The target was kinesin light chain from leotiomyceta.

Target sequence: METRKKKLGVDHPDTLLSMNNLACTWEEQGKVAEALCLQTECVRRCQHVFKPDHPHFRTILATLEKWEAEHPDVNIALRLENVSLKPGGV

Starting nanobody, numbered sequentially along its chain: DVQLVESGGGLVQAGGSLGLSCAASGTSSSVIKMGWYRQAPGKQREMVATSWNEDLILYADSAKGRFTISRDNAKNTVYLQMNSLKPEDTAVYYCNYLRVGPGNLVLRYWGQGTQVTVSS

Computed backbone of the complex, before any changes:
Amino acid sequence: METRKKKLGVDHPDTLLSMNNLACTWEEQGKVAEALCLQTECVRRCQHVFKPDHPHFRTILATLEKWEAEHPDVNIALRLENVSLKPGGV
Amino acid sequence: DVQLVESGGGLVQAGGSLGLSCAASGTSSSVIKMGWYRQAPGKQREMVATSWNEDLILYADSAKGRFTISRDNAKNTVYLQMNSLKPEDTAVYYCNYLRVGPGNLVLRYWGQGTQVTVSS
């Protein structure tokens, strides 16, 4: 049932929305570099999943662009592996 | 490493037009996004237009219908055509690149900015 979705899981709409939610949580916590990095990867993957005019995709894009404008001095030279997506005790 | 050079700014009368360009030197082929942002004195920087690919372009509400972003990937250059300029468009305009470097490193670059001044 979920086997094909699991094999494509990193690009599934639910996974991408969860990445956006996590990035928003990190931004609220002041982890701006991590939020920018995760949201950038989220947008990159959304391009393969959503049409450009999809409301959720446009919201995810707008959030990233807002953060880019608000934080021009933040260093975002982070590796995506170092922006851990570890499933902690969720 | 990447260096961004903006050009095309200047003084223009309200209702006029300007074309901005931003060329990247030392760039790899891994560019994710090119875009334009602006910052007026005493205000927060704001997005004007960004291009992730030819079908994925974002404009600020203030730019829609007046500004057009385009890119020349062979030259690693992004353009902003600004028409019907208003005094409210007066700002320093910055170009922005995002790319993926070695080891999935997300890298962001800002240009030094080019002044656009729109007089009544």

Nothing was measured in the laboratory: all structures and outcomes described here were computed.

The first variant made the edit R108G in the starting nanobody, which served as the reference until a better design replaced it. Binder Arg108, in CDR3, formed a salt bridge with target Glu68, hydrogen-bonded to the backbone of His71 and Val74, and lay against Pro72 and Ile76. The predicted effect on binding, judged against the reference, was a reduction. Glycine made only a backbone hydrogen bond with target Ile76, which probably could not replace the charge pairing and multiple hydrogen bonds of arginine.

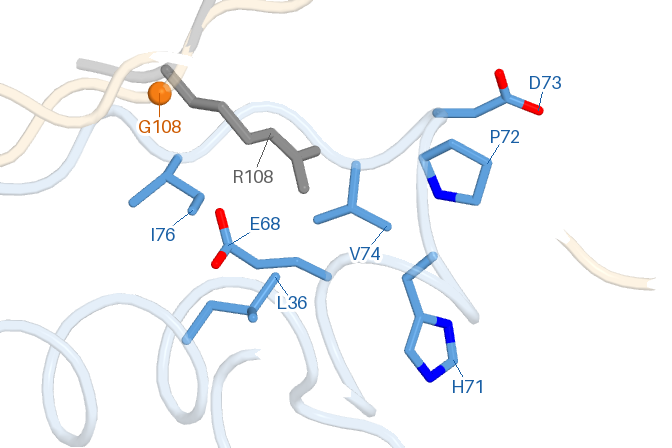
R108G near target Glu68, His71, Pro72, Val74 and Ile76, with the old side chain gray, the new residue orange and target residues blue. The close-ups each come from a single predicted structure, whose polar contacts are dashed; the text goes by what most predictions agree on, which may be fewer bonds.

The edit L105K replaced a CDR3 leucine that rested on target Ala77, Leu78 and Arg79. Edited this way, the binder was expected to hold the target about as strongly as before, and the reference stayed. Lysine kept the contacts with target Leu78 and Arg79 and lost Ala77. Its long hydrocarbon stem may have stood in for much of the leucine.

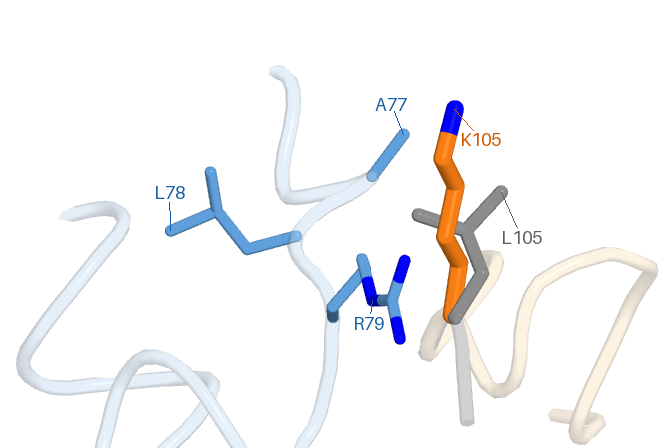
L105K beside target Ala77, Leu78 and Arg79.

The variant L58Y/R108E changed binder Leu58, which touched target Leu61 from CDR2, together with the arginine paired with target Glu68. Per the model, the pair probably impaired recognition severely. The binder could not be placed reliably, so no new contacts could be read. Repulsion between the new glutamate and target Glu68 was a plausible cause, although the tyrosine might also have contributed.

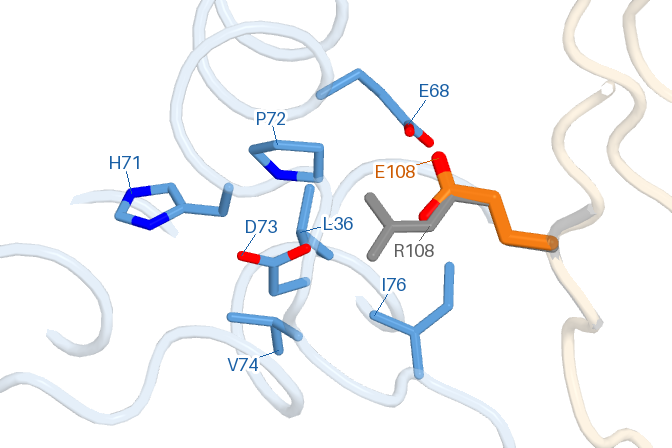
R108E laid onto the reference pose, near target Glu68, His71, Val74 and Ile76.

The edit L56I altered a CDR2 leucine in contact with target Gln47, Pro52, Phe57 and Leu61. The predicted outcome was essentially no change in affinity, and the edit was not kept. Isoleucine reached only Pro52 and Phe57 of those four. A hydrophobic side chain of the same size apparently served about as well, despite branching closer to the backbone.

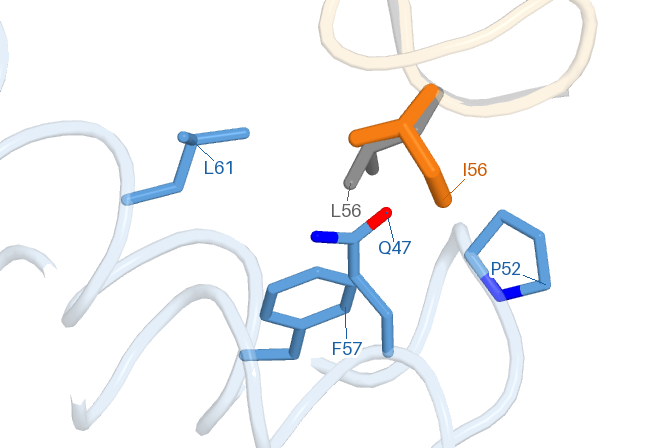
L56I with target Gln47, Pro52, Phe57 and Leu61.

Next door, I57M replaced an isoleucine that only grazed target Arg58. In the prediction, the change seemed to do nothing, leaving the reference in place. Methionine found no lasting contact with the target, which suggested that this position lay too far out of the interface for the swap to matter.

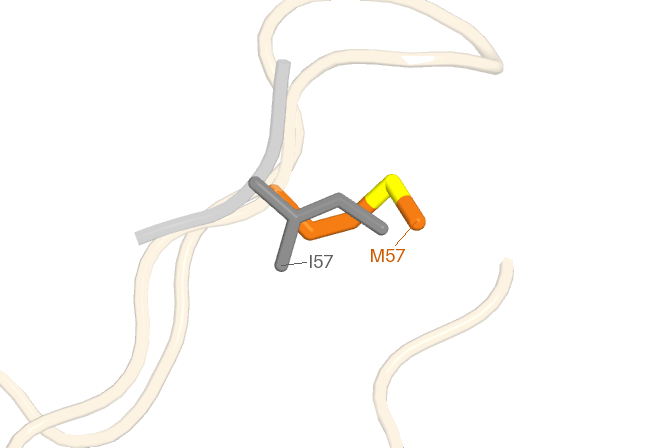
I57M, with no target residue close enough to be drawn.

The edit V106L lengthened a CDR3 valine that sat against target Cys37 and Leu80 while its backbone hydrogen-bonded to that of target Leu78. Compared with the reference, the computed effect on binding was an improvement. Leucine preserved these contacts and added target Thr40 and Ile76, and binder Asn104 now also leaned on target Leu80. The extra carbon probably filled a largely hydrophobic space that valine had left partly empty, without disturbing the backbone pairing. This variant became the reference.

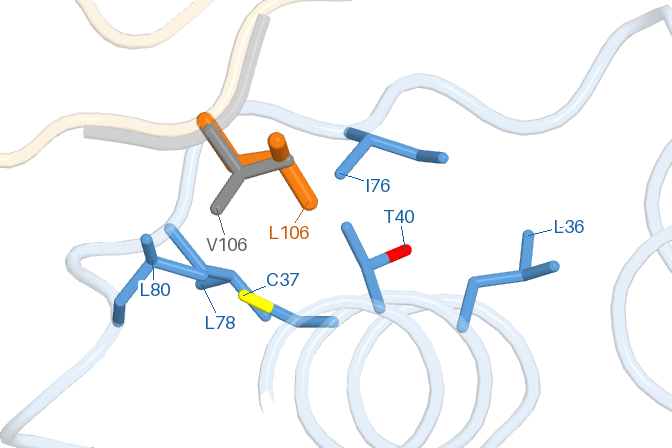
V106L among target Cys37, Thr40, Ile76, Leu78 and Leu80.

The variant L107V/R108E edited adjacent CDR3 residues. In this reference, binder Leu107 had no consistent target contact, while Arg108 engaged target Glu68, His71, Val74 and Ile76. With both edits, the binder was predicted to bind far less strongly. It adopted a different pose, in which Val107 made no stable contact and Glu108 merely brushed target Trp26. Charge reversal, shared with L58Y/R108E, was the likelier cause, but neither variant isolated it.

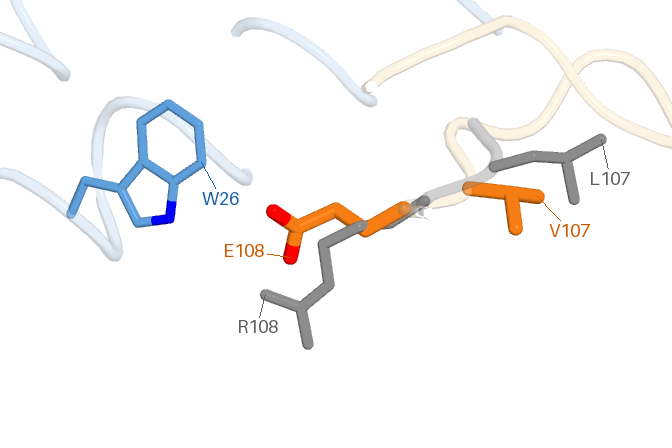
L107V/R108E near target Trp26, with the old binder laid onto the new pose.

In L58N/G103R, the outgoing binder Leu58 touched target Leu61 and Glu65, and Gly103 in CDR3 made a backbone hydrogen bond to target Arg79. According to the model, the pair probably enhanced recognition of the target. Asn58 still touched target Leu61 and now hydrogen-bonded to target Arg58 and Glu65, although binder Lys33 and Tyr37 lost their links to that glutamate. Arg103 lay along target Arg79, despite their like charges.

An amide can both donate and accept hydrogen bonds, which may have suited a spot between oppositely charged target residues. The new arginine's packing may also have helped, so the credit could not be divided. Both edits joined V106L in the new reference.

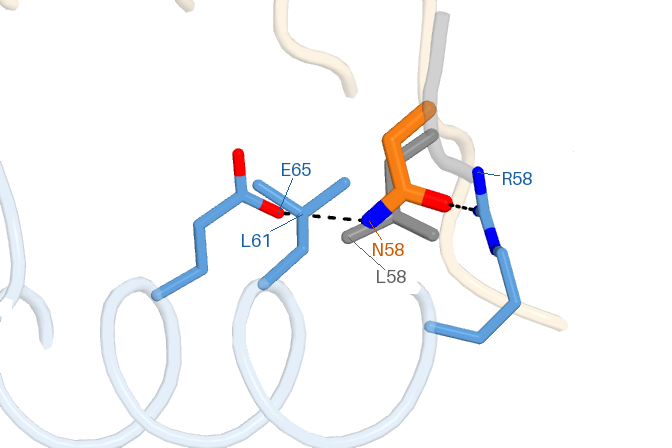
L58N with target Arg58, Leu61 and Glu65.

The edit I32T replaced the CDR1 isoleucine that lay against target Arg44. The predicted outcome was a loss of affinity. Threonine kept no dependable contact, and among other shifts binder Trp52 lost its hydrogen bond to target Glu65. An arginine's stem offers a nonpolar surface, which the smaller, more polar threonine was probably less able to cover.

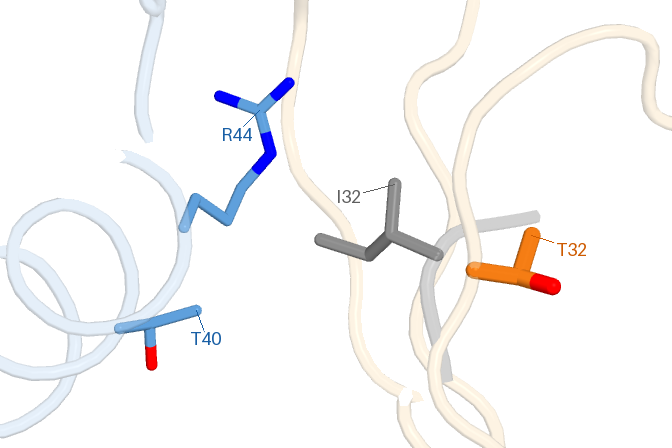
I32T near target Thr40 and Arg44.

The edit L107S removed a leucine that, in the current reference, touched target Ala77. The change seemed to make little difference to modelled binding and was not carried forward. Serine only skimmed target Ile76, while binder Asn96 gained a hydrogen bond to target Glu68. Unlike its two neighbors in CDR3, this side chain appeared to contribute little.

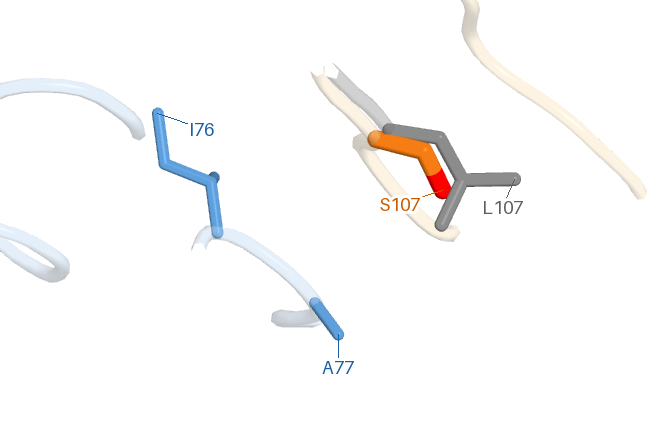
L107S beside target Ile76 and Ala77.

The variant T50L/N104F replaced two polar binder residues. Thr50 in CDR2 touched and hydrogen-bonded to target Glu65, and Asn104 lay on target Leu80 and paired with its backbone. The predicted effect on binding, relative to the reference, was a large reduction. Leu50 still touched target Glu65 but offered no hydrogen bond, and binder Trp52 lost its own bond to that residue. Phe104 lost the backbone pairing and only grazed target Leu78 through Glu81. Either edit could have done the damage, since each gave up a hydrogen bond while adding bulk.

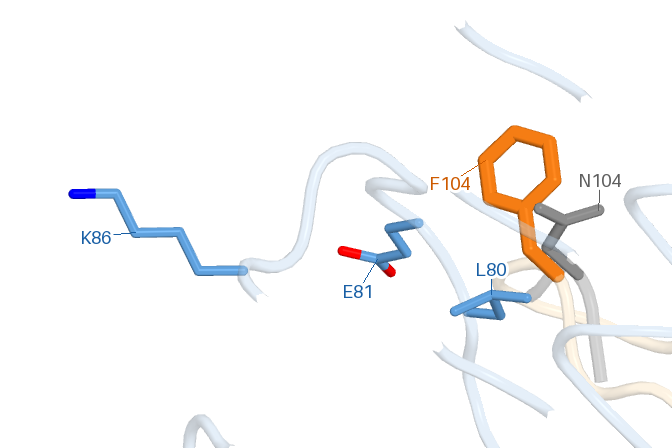
N104F near target Leu80, Glu81 and Lys86.

The single edit R108D put a short acidic residue in place of the arginine that bridged to target Glu68, lay on Ile76 and bonded to the backbone of His71 and Val74. So edited, the binder was expected to bind much less strongly. No trustworthy pose emerged. Here one charge reversal was enough, probably because aspartate both removed the arginine's interactions and repelled target Glu68.

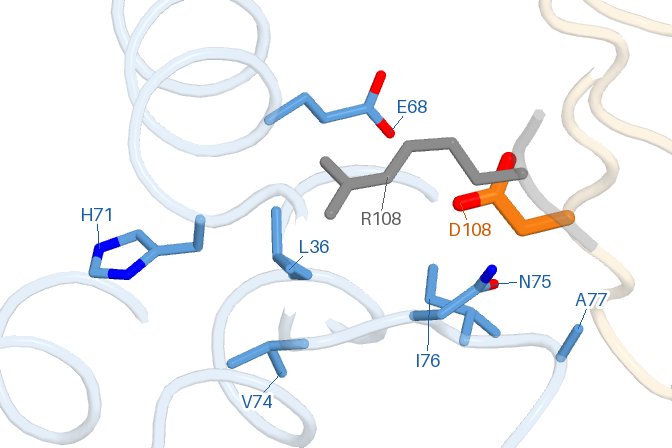
R108D with target Glu68, His71, Val74 and Ile76.

The variant L105I/L107S changed binder Leu105, which covered target Ala77, Leu78 and Arg79, and Leu107, which also met Ala77. Per the model, the pair probably left recognition intact, and the reference stood. Ile105 retained target Ala77 and Arg79, while Ser107 made only glancing contact with Ile76. Both side chains seemed secondary, perhaps because backbone hydrogen bonds from their neighbors held this stretch in place.

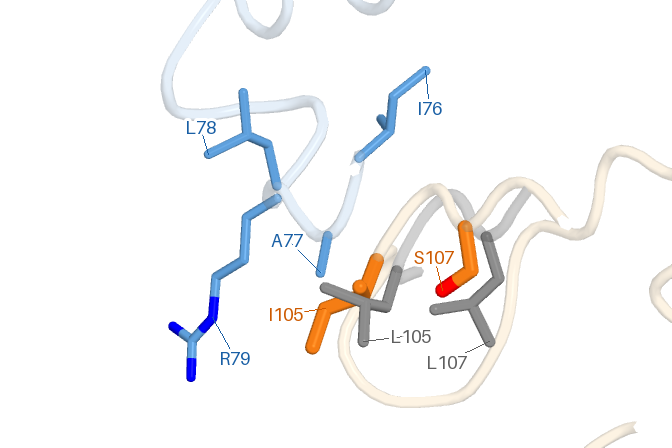
L105I/L107S along target Ile76, Ala77, Leu78 and Arg79.

The edit L105I was then made alone, on the same leucine over target Ala77, Leu78 and Arg79. The prediction was no appreciable change in affinity, and the edit was not adopted. Isoleucine maintained all of those contacts. Together with L105K, this suggested that the position accepted hydrocarbon surface in several shapes.

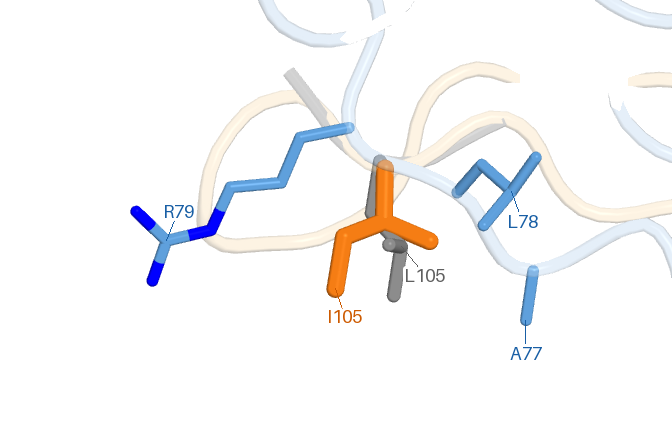
L105I beside target Ala77, Leu78 and Arg79.

In I32W/R108H, aromatic rings replaced the isoleucine on target Arg44 and the arginine that held target Glu68, His71, Val74 and Ile76. The change seemed to hurt predicted binding badly. Trp32 touched target Thr40 as well as Arg44, while binder Trp52 lost its contact with Thr40. His108 hydrogen-bonded to target Glu68 and still met Ile76, but the salt bridge and the bonds to the target backbone were gone. Histidine, shorter and mostly uncharged, was probably a poor substitute, though a cost from the bulky tryptophan could not be excluded.

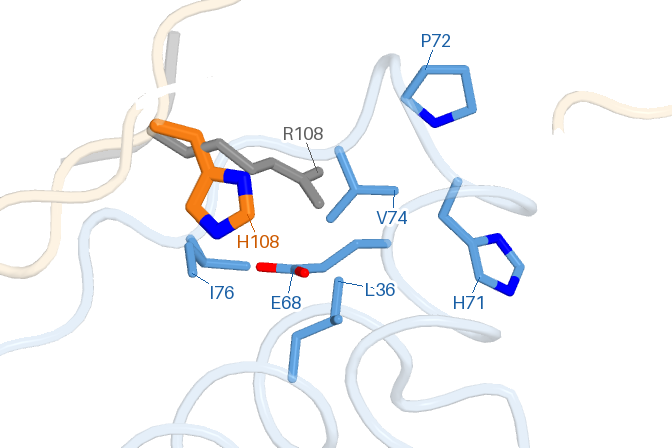
R108H near target Glu68, His71, Val74 and Ile76.

The variant L56I/R103K edited binder Leu56, now against target Gln47 and Phe57, and Arg103, which lay along target Arg79. Its computed effect on binding, set against the reference, was a reduction. Ile56 kept its predecessor's contacts and added target Pro52, and Lys103 stayed on Arg79. Elsewhere, binder Trp52 lost touch with target Thr40, and binder Asn53 lost a backbone hydrogen bond to target Gln47. The contacts at the edited sites did not explain the result. The earlier neutrality of L56I hinted at the lysine, but came from a different reference.

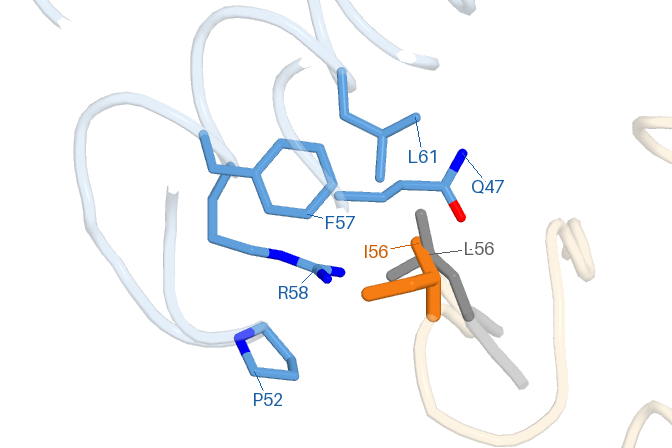
L56I with target Gln47, Pro52, Phe57, Arg58 and Leu61.

The edit L98F enlarged a CDR3 leucine that only just reached target Thr40 and Ile76. With this edit, the binder was predicted to bind less strongly. Phenylalanine pressed against target Thr40, Glu68 and Ile76, and some new contacts appeared elsewhere. However, binder Trp52 and Asn53 lost their hydrogen bonds to target Glu65 and Gln47, and binder Arg108 lay less closely against Glu68. The ring may have won its contacts by pushing more valuable ones out of position.

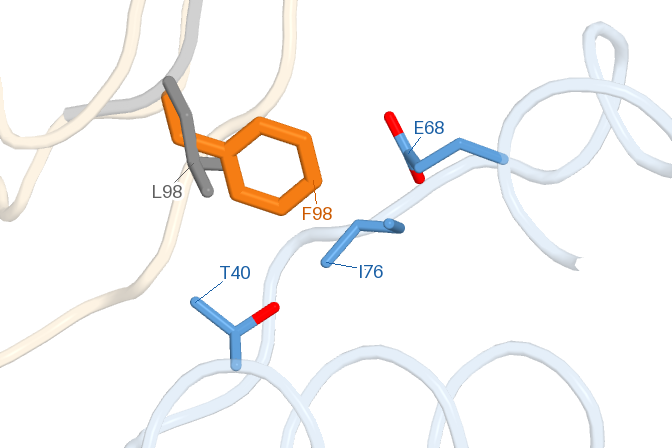
L98F among target Thr40, Glu68 and Ile76.

The best design overall was V106L/L58N/G103R, which was predicted to bind better than the starting nanobody and had a confidently modelled interface.

Its sequence: DVQLVESGGGLVQAGGSLGLSCAASGTSSSVIKMGWYRQAPGKQREMVATSWNEDLINYADSAKGRFTISRDNAKNTVYLQMNSLKPEDTAVYYCNYLRVGPRNLLLRYWGQGTQVTVSS

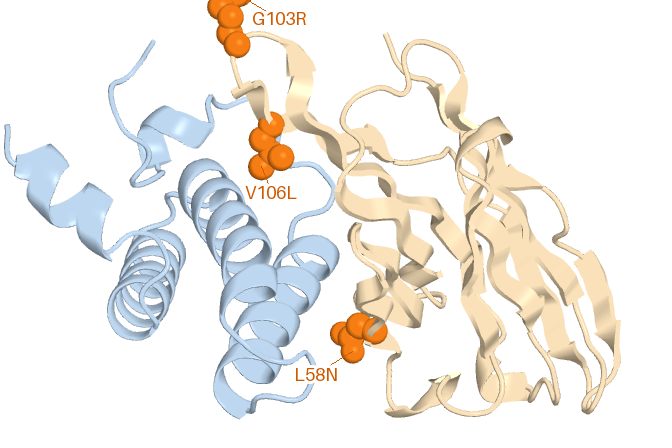
The whole final complex, with the target pale blue, the binder pale orange and the side chains of V106L/L58N/G103R as orange spheres.

The predictions favored a binder whose CDR3 paired, through the backbone at positions 104 and 106, with target Leu80 and Leu78. Leucine was preferred to valine at binder position 106, where it reached target Cys37, Thr40, Ile76 and Leu80. Position 108 called for arginine, long and charged enough to engage both target Glu68 and the backbone of His71 and Val74. Every variant that replaced it fared worse.

Outside CDR3, the favored design kept a hydrophobic Ile32 against target Arg44 and an aromatic Trp52 on target Thr40, Val43, Leu61 and Leu64. It offered target Glu65 hydrogen bonds from binder Thr50, Trp52 and Asn58, although Asn58 was tested only together with Arg103. Binder positions 57, 105 and 107 tolerated some substitutions without gain. The predictions argued against an acidic residue or glycine at 108, threonine at 32, phenylalanine at 98, bulky hydrophobic residues at 50 and 104 together, and even the conservative pair L56I/R103K. Added bulk was favored where it left the surrounding hydrogen bonds in place, as at position 106.